Interviewer: The binder covers a patch of strands and loops on a DUF2283 domain-containing protein from a Verrucomicrobiota bacterium, where acidic side chains lie beside hydrophobic ones. The binder is a nanobody, numbered sequentially rather than by an antibody scheme.

The target sequence is: MSSVKHMLFVRSSKPPIVEIDSESGGVYVRFSDKAVAKTIERQSDGPIITVDVDRQGEVVGIEGLCFTEFSLSQILRQASVRADRVDLSKARFRTAASAHAAAVA

The starting nanobody is: QVQLVESGGGLVQPGRSLRLSCAASGYIPSNASRAWYRQAPGKQRELVASIYRSGITKYADSVKGRFTISRDNGKNTVYLQMNSLKPEDTAVYYCNVLYGDYWGQGTQVTVSS

Co-folded model of the target and the binder:
């Protein structure tokens, strides 16, 4: 049985920012700008998932590697993160500029 | 705002080593995912090495076994240890905090006899 100690919570109701770096294959779902106190690695088949938490143990963000495709609800489920106060339909998506050096003036 | 300062570049002979540093001023998480890129004259910027929140590292094939990325979480600093340097490693090296568009000015590494 998955215990309460596996489940982490997003306290904020602010929509997340989803940051995608296609070159590295990394995705970061950011819920909060609070300082990260601890990073927790989650057991998963395929994607590598880590959860950043603040000093109160509440979720700051989720890093995922090796996704071929994903949804926010799937990422939350695989990370064992509850974000019940967040309207995920309002998430904003940003791409990282890591691969396009020619765009740097 | 985050500012990144690369250092440790220089002119070295082939086969020698250099250690690059990238210090962040301003707030980033101490375990933030970090990367080193390089750009040689006339070439596109390429990913050299990355280190993720999990501690997993990735390397370009051309540097695997010679370069090591590491970080000092207490100093908000990421390092690139470059061993067995070759002339084709000549480039400006940039650090980056992954998923954002924060770049430093870079540090020149020149490998030549």
């Amino acid at each position: 049985m998955s215990s309460v100690k596996h489940m982490l919570f997003v306290r904020s109701s602010k929509p997340p920012i989803v940051e995608i770096d296609s070159e590295s294959g990394g995705v970061y779902v950011r819920f909060s700008d609070k300082a990260v106190a601890k990073t927790i690695e989650r057991q998963s088949d395929g994607p590598i998932i880590t959860v950043d938490v603040d000093r109160q143990g509440e979720v700051v963000g989720i890093e995922g590697l090796c996704f071929t495709e994903f949804s926010l609800s799937q990422i939350l489920r695989q990370a064992s993160v509850r974000a019940d106060r967040v309207d995920l339909s309002k998430a904003r998506f940003r791409t990282a500029a890591s691969a396009h050096a020619a765009a740097v003036a | 705002q985050v500012q990144l300062v690369e250092s440790g570049g220089g002119l070295v002979q082939p086969g020698r080593s250099l250690r690059l540093s990238c210090a962040a001023s301003g707030y980033i998480p101490s375990n933030a995912s970090r990367a080193w890129y390089r750009q040689a004259p006339g070439k596109q910027r390429e990913l050299v090495a990355s280190i993720y929140r999990s501690g997993i590292t990735k390397y370009a094939d051309s540097v695997k076994g010679r370069f090591t990325i590491s970080r000092d979480n207490g100093k908000n600093t990421v390092y690139l240890q470059m061993n067995s340097l070759k002339p084709e490693d000549t480039a400006v090296y940039y650090c980056n905090v992954l998923y954002g568009d924060y770049w430093g000015q870079g540090t020149q590494v020149t490998v030549s006899s």

How do they meet?

Designer: Every structure and binding effect here is computed, and none is measured. The nanobody's first binding loop, CDR1, runs along target Ala35, Val36 and Thr39. CDR2 covers target Ser24, Ile48 and Leu65, while CDR3 lies over target Glu19, Asp21 and Tyr28. All three loops reach target Glu63.

Interviewer: What does Tyr52Ser do in the binder's CDR2?

Designer: It is predicted to be very damaging. Tyr52 rests against target Ser24, Glu63 and Leu65, and with serine the nanobody has no reliable placement. Such a small side chain probably leaves that space unfilled.

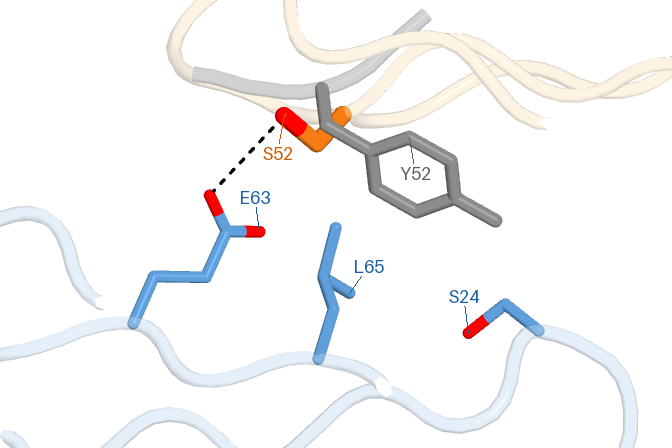
Binder Tyr52Ser is shown with the old side chain in gray, the new one in orange, and target Ser24, Glu63 and Leu65 in blue. The close-ups each come from a single predicted structure, whose polar contacts are dashed; a bond that most other predictions lack is treated as absent in the text.

Interviewer: And Tyr52Glu?

Designer: That variant is predicted to bind far more weakly, and its position on the target is uncertain. Besides removing the ring, it would put a negative charge near target Glu63, which may add repulsion.

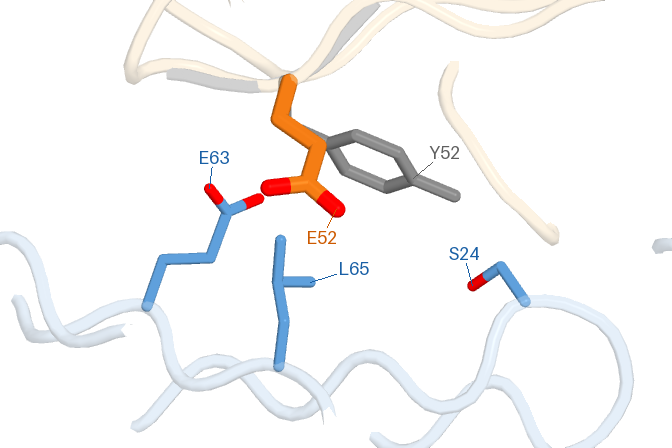
Binder Tyr52Glu is overlaid on the earlier pose beside target Ser24, Glu63 and Leu65.

Interviewer: What about Tyr52Met?

Designer: Methionine is computed to be strongly unfavorable, again without a dependable binding arrangement. Hydrophobicity alone seems insufficient, perhaps because a flexible chain cannot reproduce a ring's flat face.

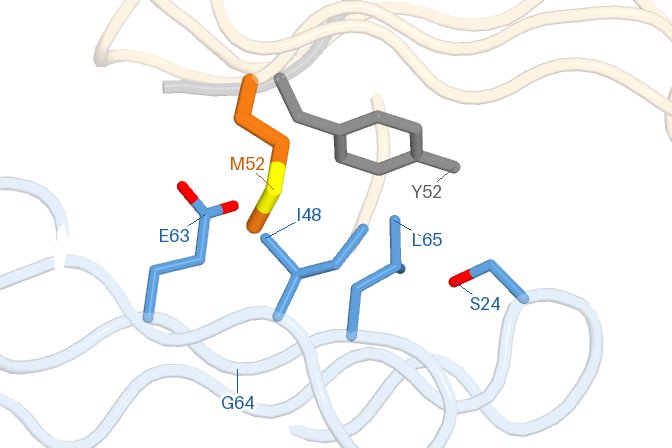
Binder Tyr52Met appears with target Ser24, Ile48, Glu63 and Leu65.

Interviewer: How does Tyr52Phe fare?

Designer: It is predicted to be advantageous and gives the best design so far. Phenylalanine keeps the packing against target Ser24, Glu63 and Leu65, and binder Lys58 gains a hydrogen bond to the backbone of target Ser24. Only the hydroxyl is gone, which suggests that the ring is the useful part.

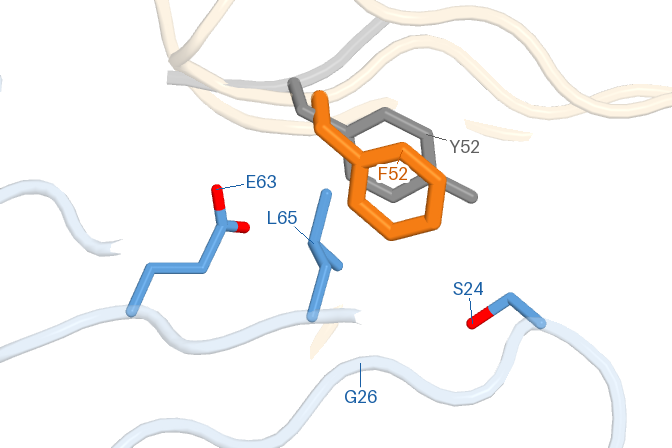
Binder Tyr52Phe is drawn among target Ser24, Gly26, Glu63 and Leu65.

Interviewer: With Phe52 carried forward, what comes of Ser50Arg plus Ile56Leu, both in CDR2?

Designer: The pair is predicted to be harmful, so neither stays. Ser50 only grazes target Ser24, whereas arginine hydrogen-bonds to it and forms a salt bridge with target Asp21. Ile56 sits against target Ile48, but leucine merely brushes that residue and target Leu65.

The nanobody also shifts. Despite some new contacts, binder Asn31 and Lys58 lose their hydrogen bonds to target Thr39 and Ser24, respectively, and binder Phe52 leaves target Glu63. Those losses may outweigh the salt bridge, though neither mutation can be blamed individually.

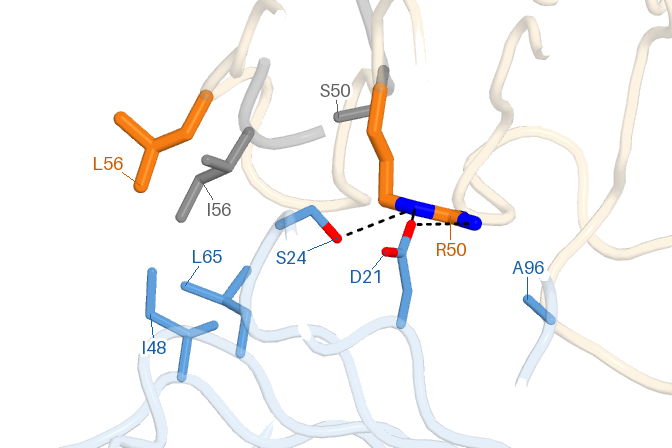
Binder Ser50Arg and Ile56Leu are shown with target Asp21, Ser24, Ile48 and Leu65.

Interviewer: What happens with Ser33Pro in CDR1?

Designer: Binding is predicted to be much weaker. Ser33 hydrogen-bonds to target Glu63, and the proline variant has no trustworthy docking position. Proline has no hydrogen bond donor and restricts the backbone, and either could matter.

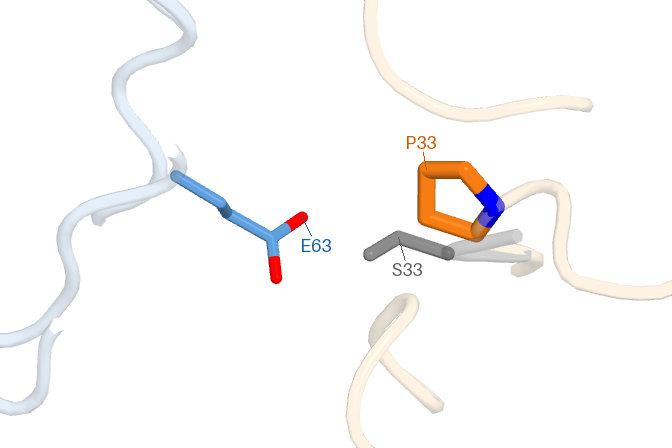
Binder Ser33Pro appears beside target Glu63.

Interviewer: And Phe52Asn?

Designer: It is predicted to be very harmful. The ring that meets target Ser24, Glu63 and Leu65 gives way to a small polar amide, and the placement becomes unreliable. Lost packing is the likely cause.

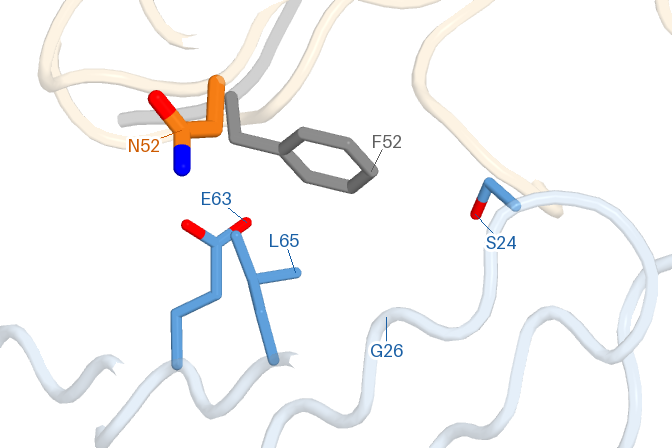
Binder Phe52Asn is superimposed on the earlier pose with target Ser24, Gly26, Glu63 and Leu65.

Interviewer: What about Ile56Val with Asp101Glu in CDR3?

Designer: They are predicted to be tolerated, with essentially no change, and are not kept. Valine leans on target Leu65 instead of Ile48. Asp101 only skims target Ala99, and glutamate finds no lasting partner. Elsewhere, binder Tyr37 gains a hydrogen bond to target Glu23, while binder Leu98 loses contact with target Asp21. These exchanges may roughly cancel.

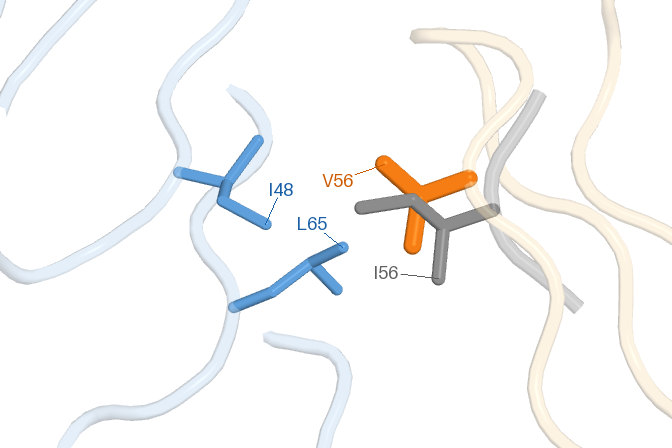
Binder Ile56Val is drawn with target Ile48 and Leu65.

Interviewer: How does Tyr99Arg do in CDR3?

Designer: It is computed to be highly unfavorable. Tyr99 nestles among target Glu19, Asp21, Gly26, Val27, Tyr28 and Glu63, and hydrogen-bonds to that last residue. Arginine might seem suited to such acidic surroundings, yet the variant cannot be placed with confidence. Opposite charge apparently cannot replace the tyrosine's fit.

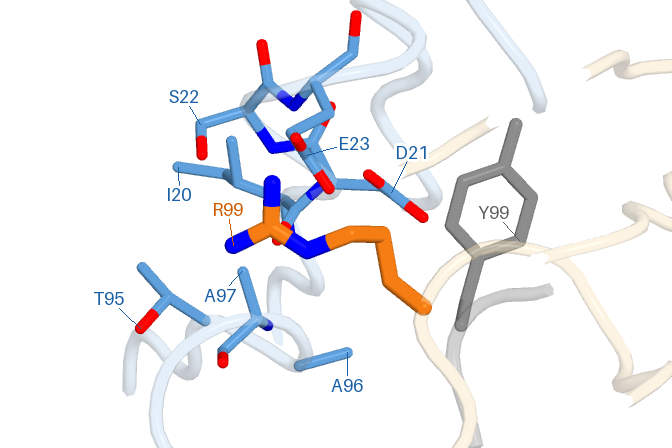
Binder Tyr99Arg is overlaid on the earlier pose near target Ile20, Asp21, Ser22 and Glu23.

Interviewer: And Tyr99Ser?

Designer: This variant is predicted to bind much more weakly, with no clear binding arrangement. Serine keeps a hydroxyl, but is probably too short to reach target Glu63 or cover the surface beneath the ring.

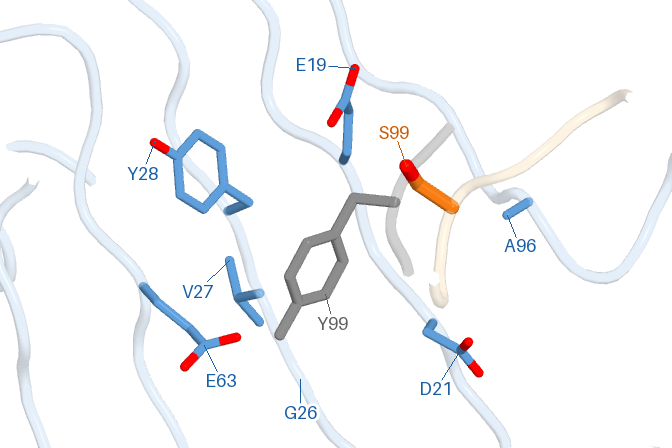
Binder Tyr99Ser is set onto the earlier pose with target Glu19, Asp21, Tyr28 and Glu63.

Interviewer: What if Asn31Lys in CDR1 accompanies Tyr99Arg?

Designer: The combination is predicted to be severely damaging. It replaces both the tyrosine and the asparagine that hydrogen-bonds to target Thr39, leaving the complex ill-defined. Tyr99Arg alone already fares very poorly, so this says little about lysine itself.

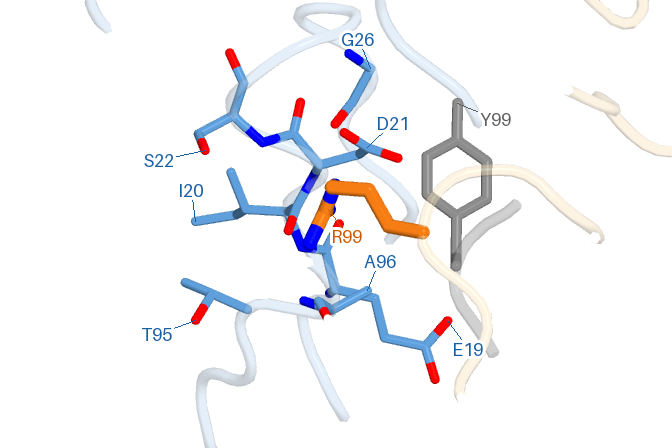
Binder Tyr99Arg from this variant is overlaid on the earlier pose near target Glu19, Asp21 and Gly26.

Interviewer: What do Ile28Leu and Pro29Asp do in CDR1?

Designer: Together they are predicted to be helpful, and both join Phe52 in the best design so far. Neither residue at binder position 28 touches the target consistently, and Asp29 rests on target Val36 as proline does. Binder Tyr37 even loses a hydrogen bond to target Asp21. The contacts don't explain the gain, and neither mutation can take sole credit.

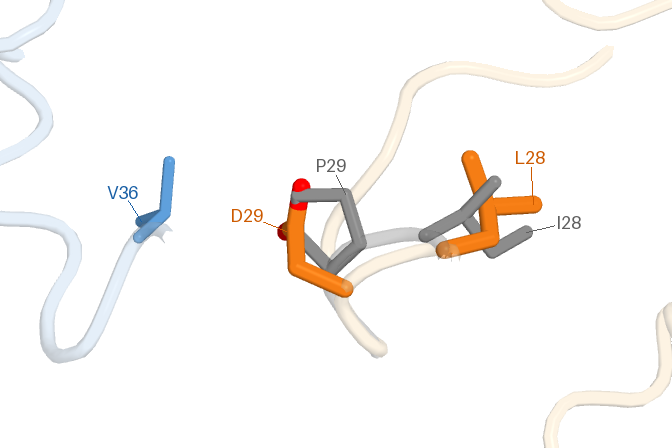
Binder Ile28Leu and Pro29Asp appear with target Val36.

Interviewer: On that background, what about Phe52Glu?

Designer: It is computed to be very unfavorable. Without the ring against target Ser24, Glu63 and Leu65, no convincing placement emerges. The altered CDR1 does not seem to make an acid acceptable here.

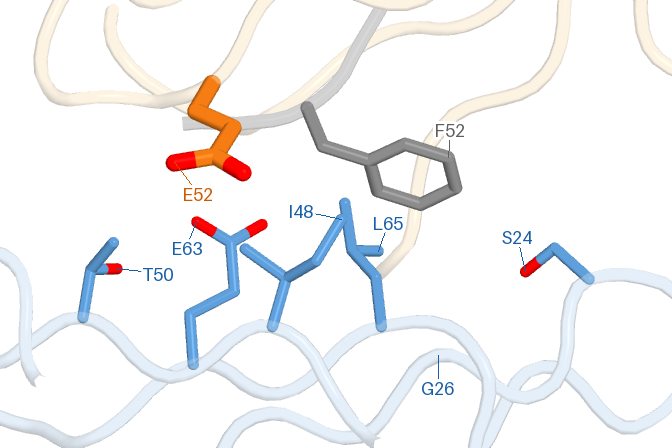
Binder Phe52Glu is shown among target Ser24, Ile48, Glu63 and Leu65.

Interviewer: And Ile56Tyr?

Designer: That variant is predicted to bind more tightly and becomes the best design so far. Isoleucine at this stage contacts target Ile48 and Leu65. Tyrosine keeps both and also reaches target Cys66, so its larger ring plausibly covers more of this hydrophobic patch.

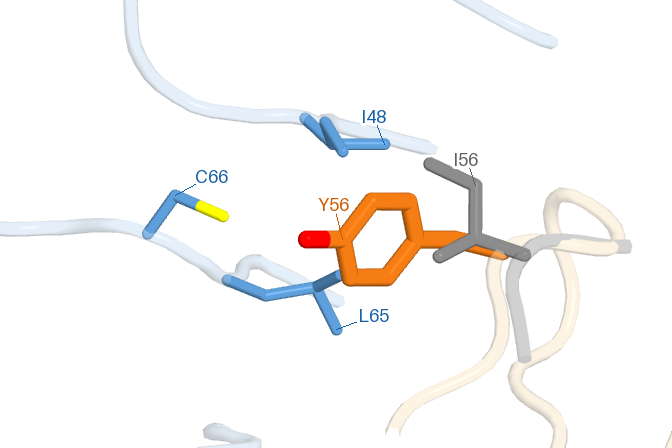
Binder Ile56Tyr is drawn beside target Ile48, Leu65 and Cys66.

Interviewer: Keeping Tyr56, how does Leu98Phe fare in CDR3?

Designer: It is predicted to be harmful, so leucine stays. Leu98 lies against target Asp21, and phenylalanine adds contact with target Ser24. That doesn't account for the decline, though a bulky ring may fit this polar spot poorly.

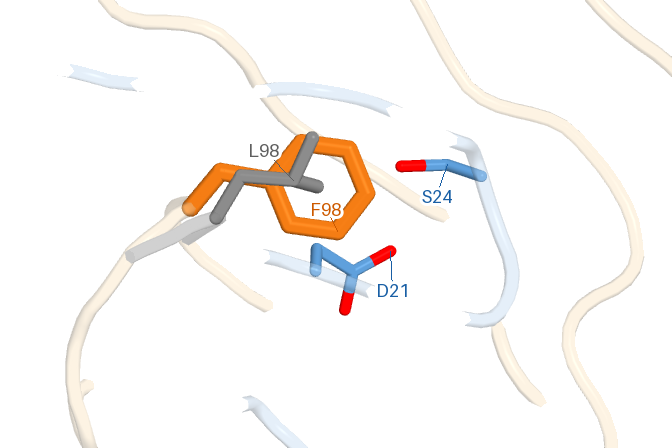
Binder Leu98Phe appears with target Asp21 and Ser24.

Interviewer: What does Phe52Pro do?

Designer: Proline is predicted to be highly damaging. It retains target Leu65 but no longer reaches Ser24 or Glu63, and binder Tyr56 loses its own contact with Leu65. New hydrogen bonds link binder Tyr37 to target Asp21, and binder Leu47 and Lys58 to target Glu23, but apparently cannot make up for the lost packing.

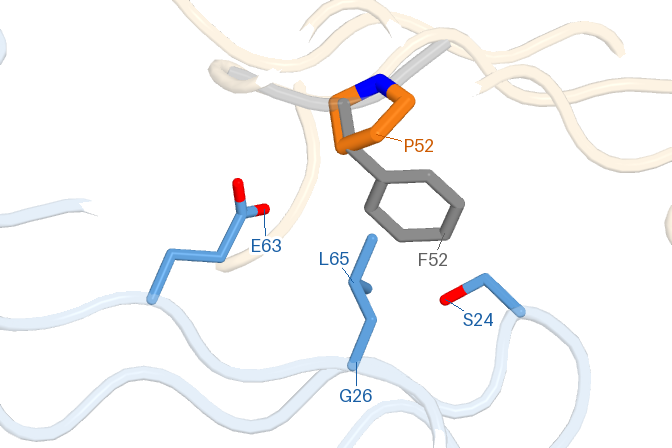
Binder Phe52Pro is shown with target Ser24, Gly26, Glu63 and Leu65.

Interviewer: And Phe52Tyr, restoring the original residue?

Designer: The reversal is computed to be unfavorable. Tyrosine meets the same target residues, Ser24, Glu63 and Leu65, and adds a hydrogen bond to the Ser24 backbone. Phenylalanine thus comes out ahead in both backgrounds, perhaps because taking the hydroxyl out of water costs more than it gains here.

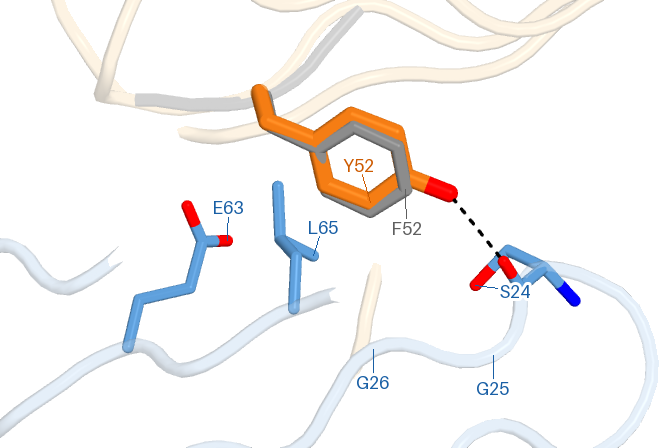
Binder Phe52Tyr is drawn among target Ser24, Gly25, Gly26, Glu63 and Leu65.

Interviewer: What about Ser33Lys?

Designer: That variant is predicted to bind far more weakly. Lysine could in principle replace serine's hydrogen bond to target Glu63 with a salt bridge, but the nanobody's position becomes uncertain. Taken with the proline result, this suggests that the site favors a small hydrogen bond donor.

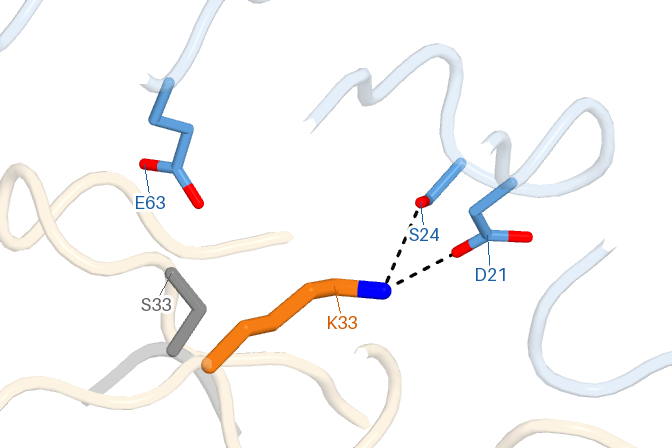
Binder Ser33Lys appears with target Asp21, Ser24 and Glu63.

Interviewer: How does Ser54Val do in CDR2?

Designer: It is predicted to be very harmful. Serine lightly touches target Glu41, Ile48, Thr50 and Glu63, while valine presses against the first three. Its branched, nonpolar side chain may crowd the site or shield polar groups from water, but the contacts don't settle the cause.

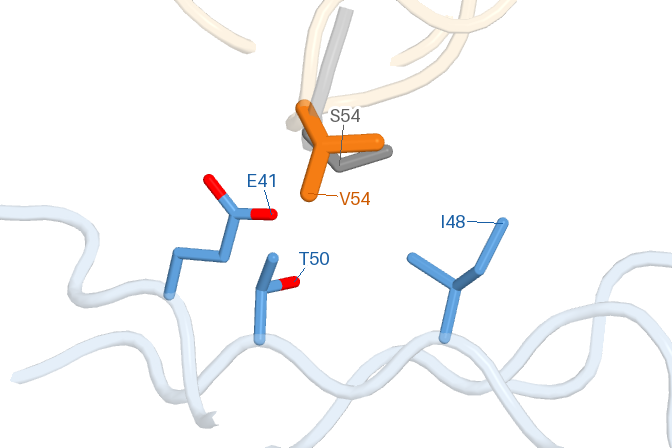
Binder Ser54Val is shown beside target Glu41, Ile48 and Thr50.

Interviewer: Which design is best overall?

Designer: The one carrying Ile28Leu, Pro29Asp, Tyr52Phe and Ile56Tyr. It is predicted to bind far more tightly than the start, with a confidently modelled interface.

Its sequence is: QVQLVESGGGLVQPGRSLRLSCAASGYLDSNASRAWYRQAPGKQRELVASIFRSGYTKYADSVKGRFTISRDNGKNTVYLQMNSLKPEDTAVYYCNVLYGDYWGQGTQVTVSS

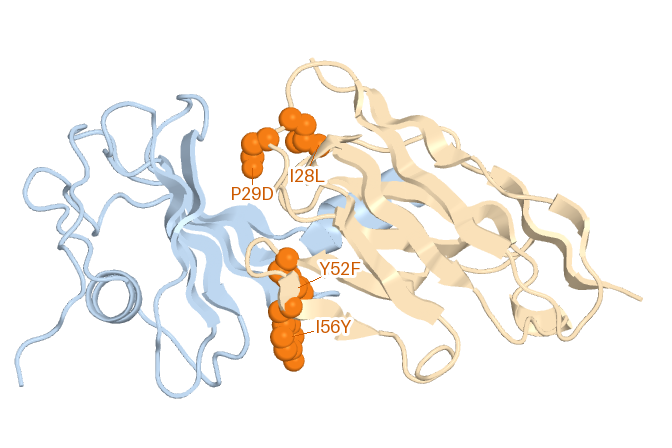
The whole final complex shows the target in pale blue, the binder in pale orange, and side chains that differ from the start as orange spheres.

Interviewer: What does this target want from a binder?

Designer: The predictions favor aromatic rings at particular binder positions. Phenylalanine suits 52, against target Ser24, Glu63 and Leu65. Tyrosine suits 56, over target Ile48, Leu65 and Cys66, and also 99, where it packs broadly and hydrogen-bonds to target Glu63.

Around those rings, they favor small serines at 33 and 54, leucine over phenylalanine at 98, and Leu28 with Asp29 as a pair. The modelled interface also keeps binder Arg53 in a salt bridge with target Asp52, and hydrogen bonds from binder Tyr27, Asn31 and Lys58, although no variant isolates their value.

The predictions argue against removing the rings at 52 or 99, enlarging 33 or 54, and adding positive charge merely because the target is acidic. On this surface, an extra contact seems worthwhile only when the side chain fits and the surrounding interface holds.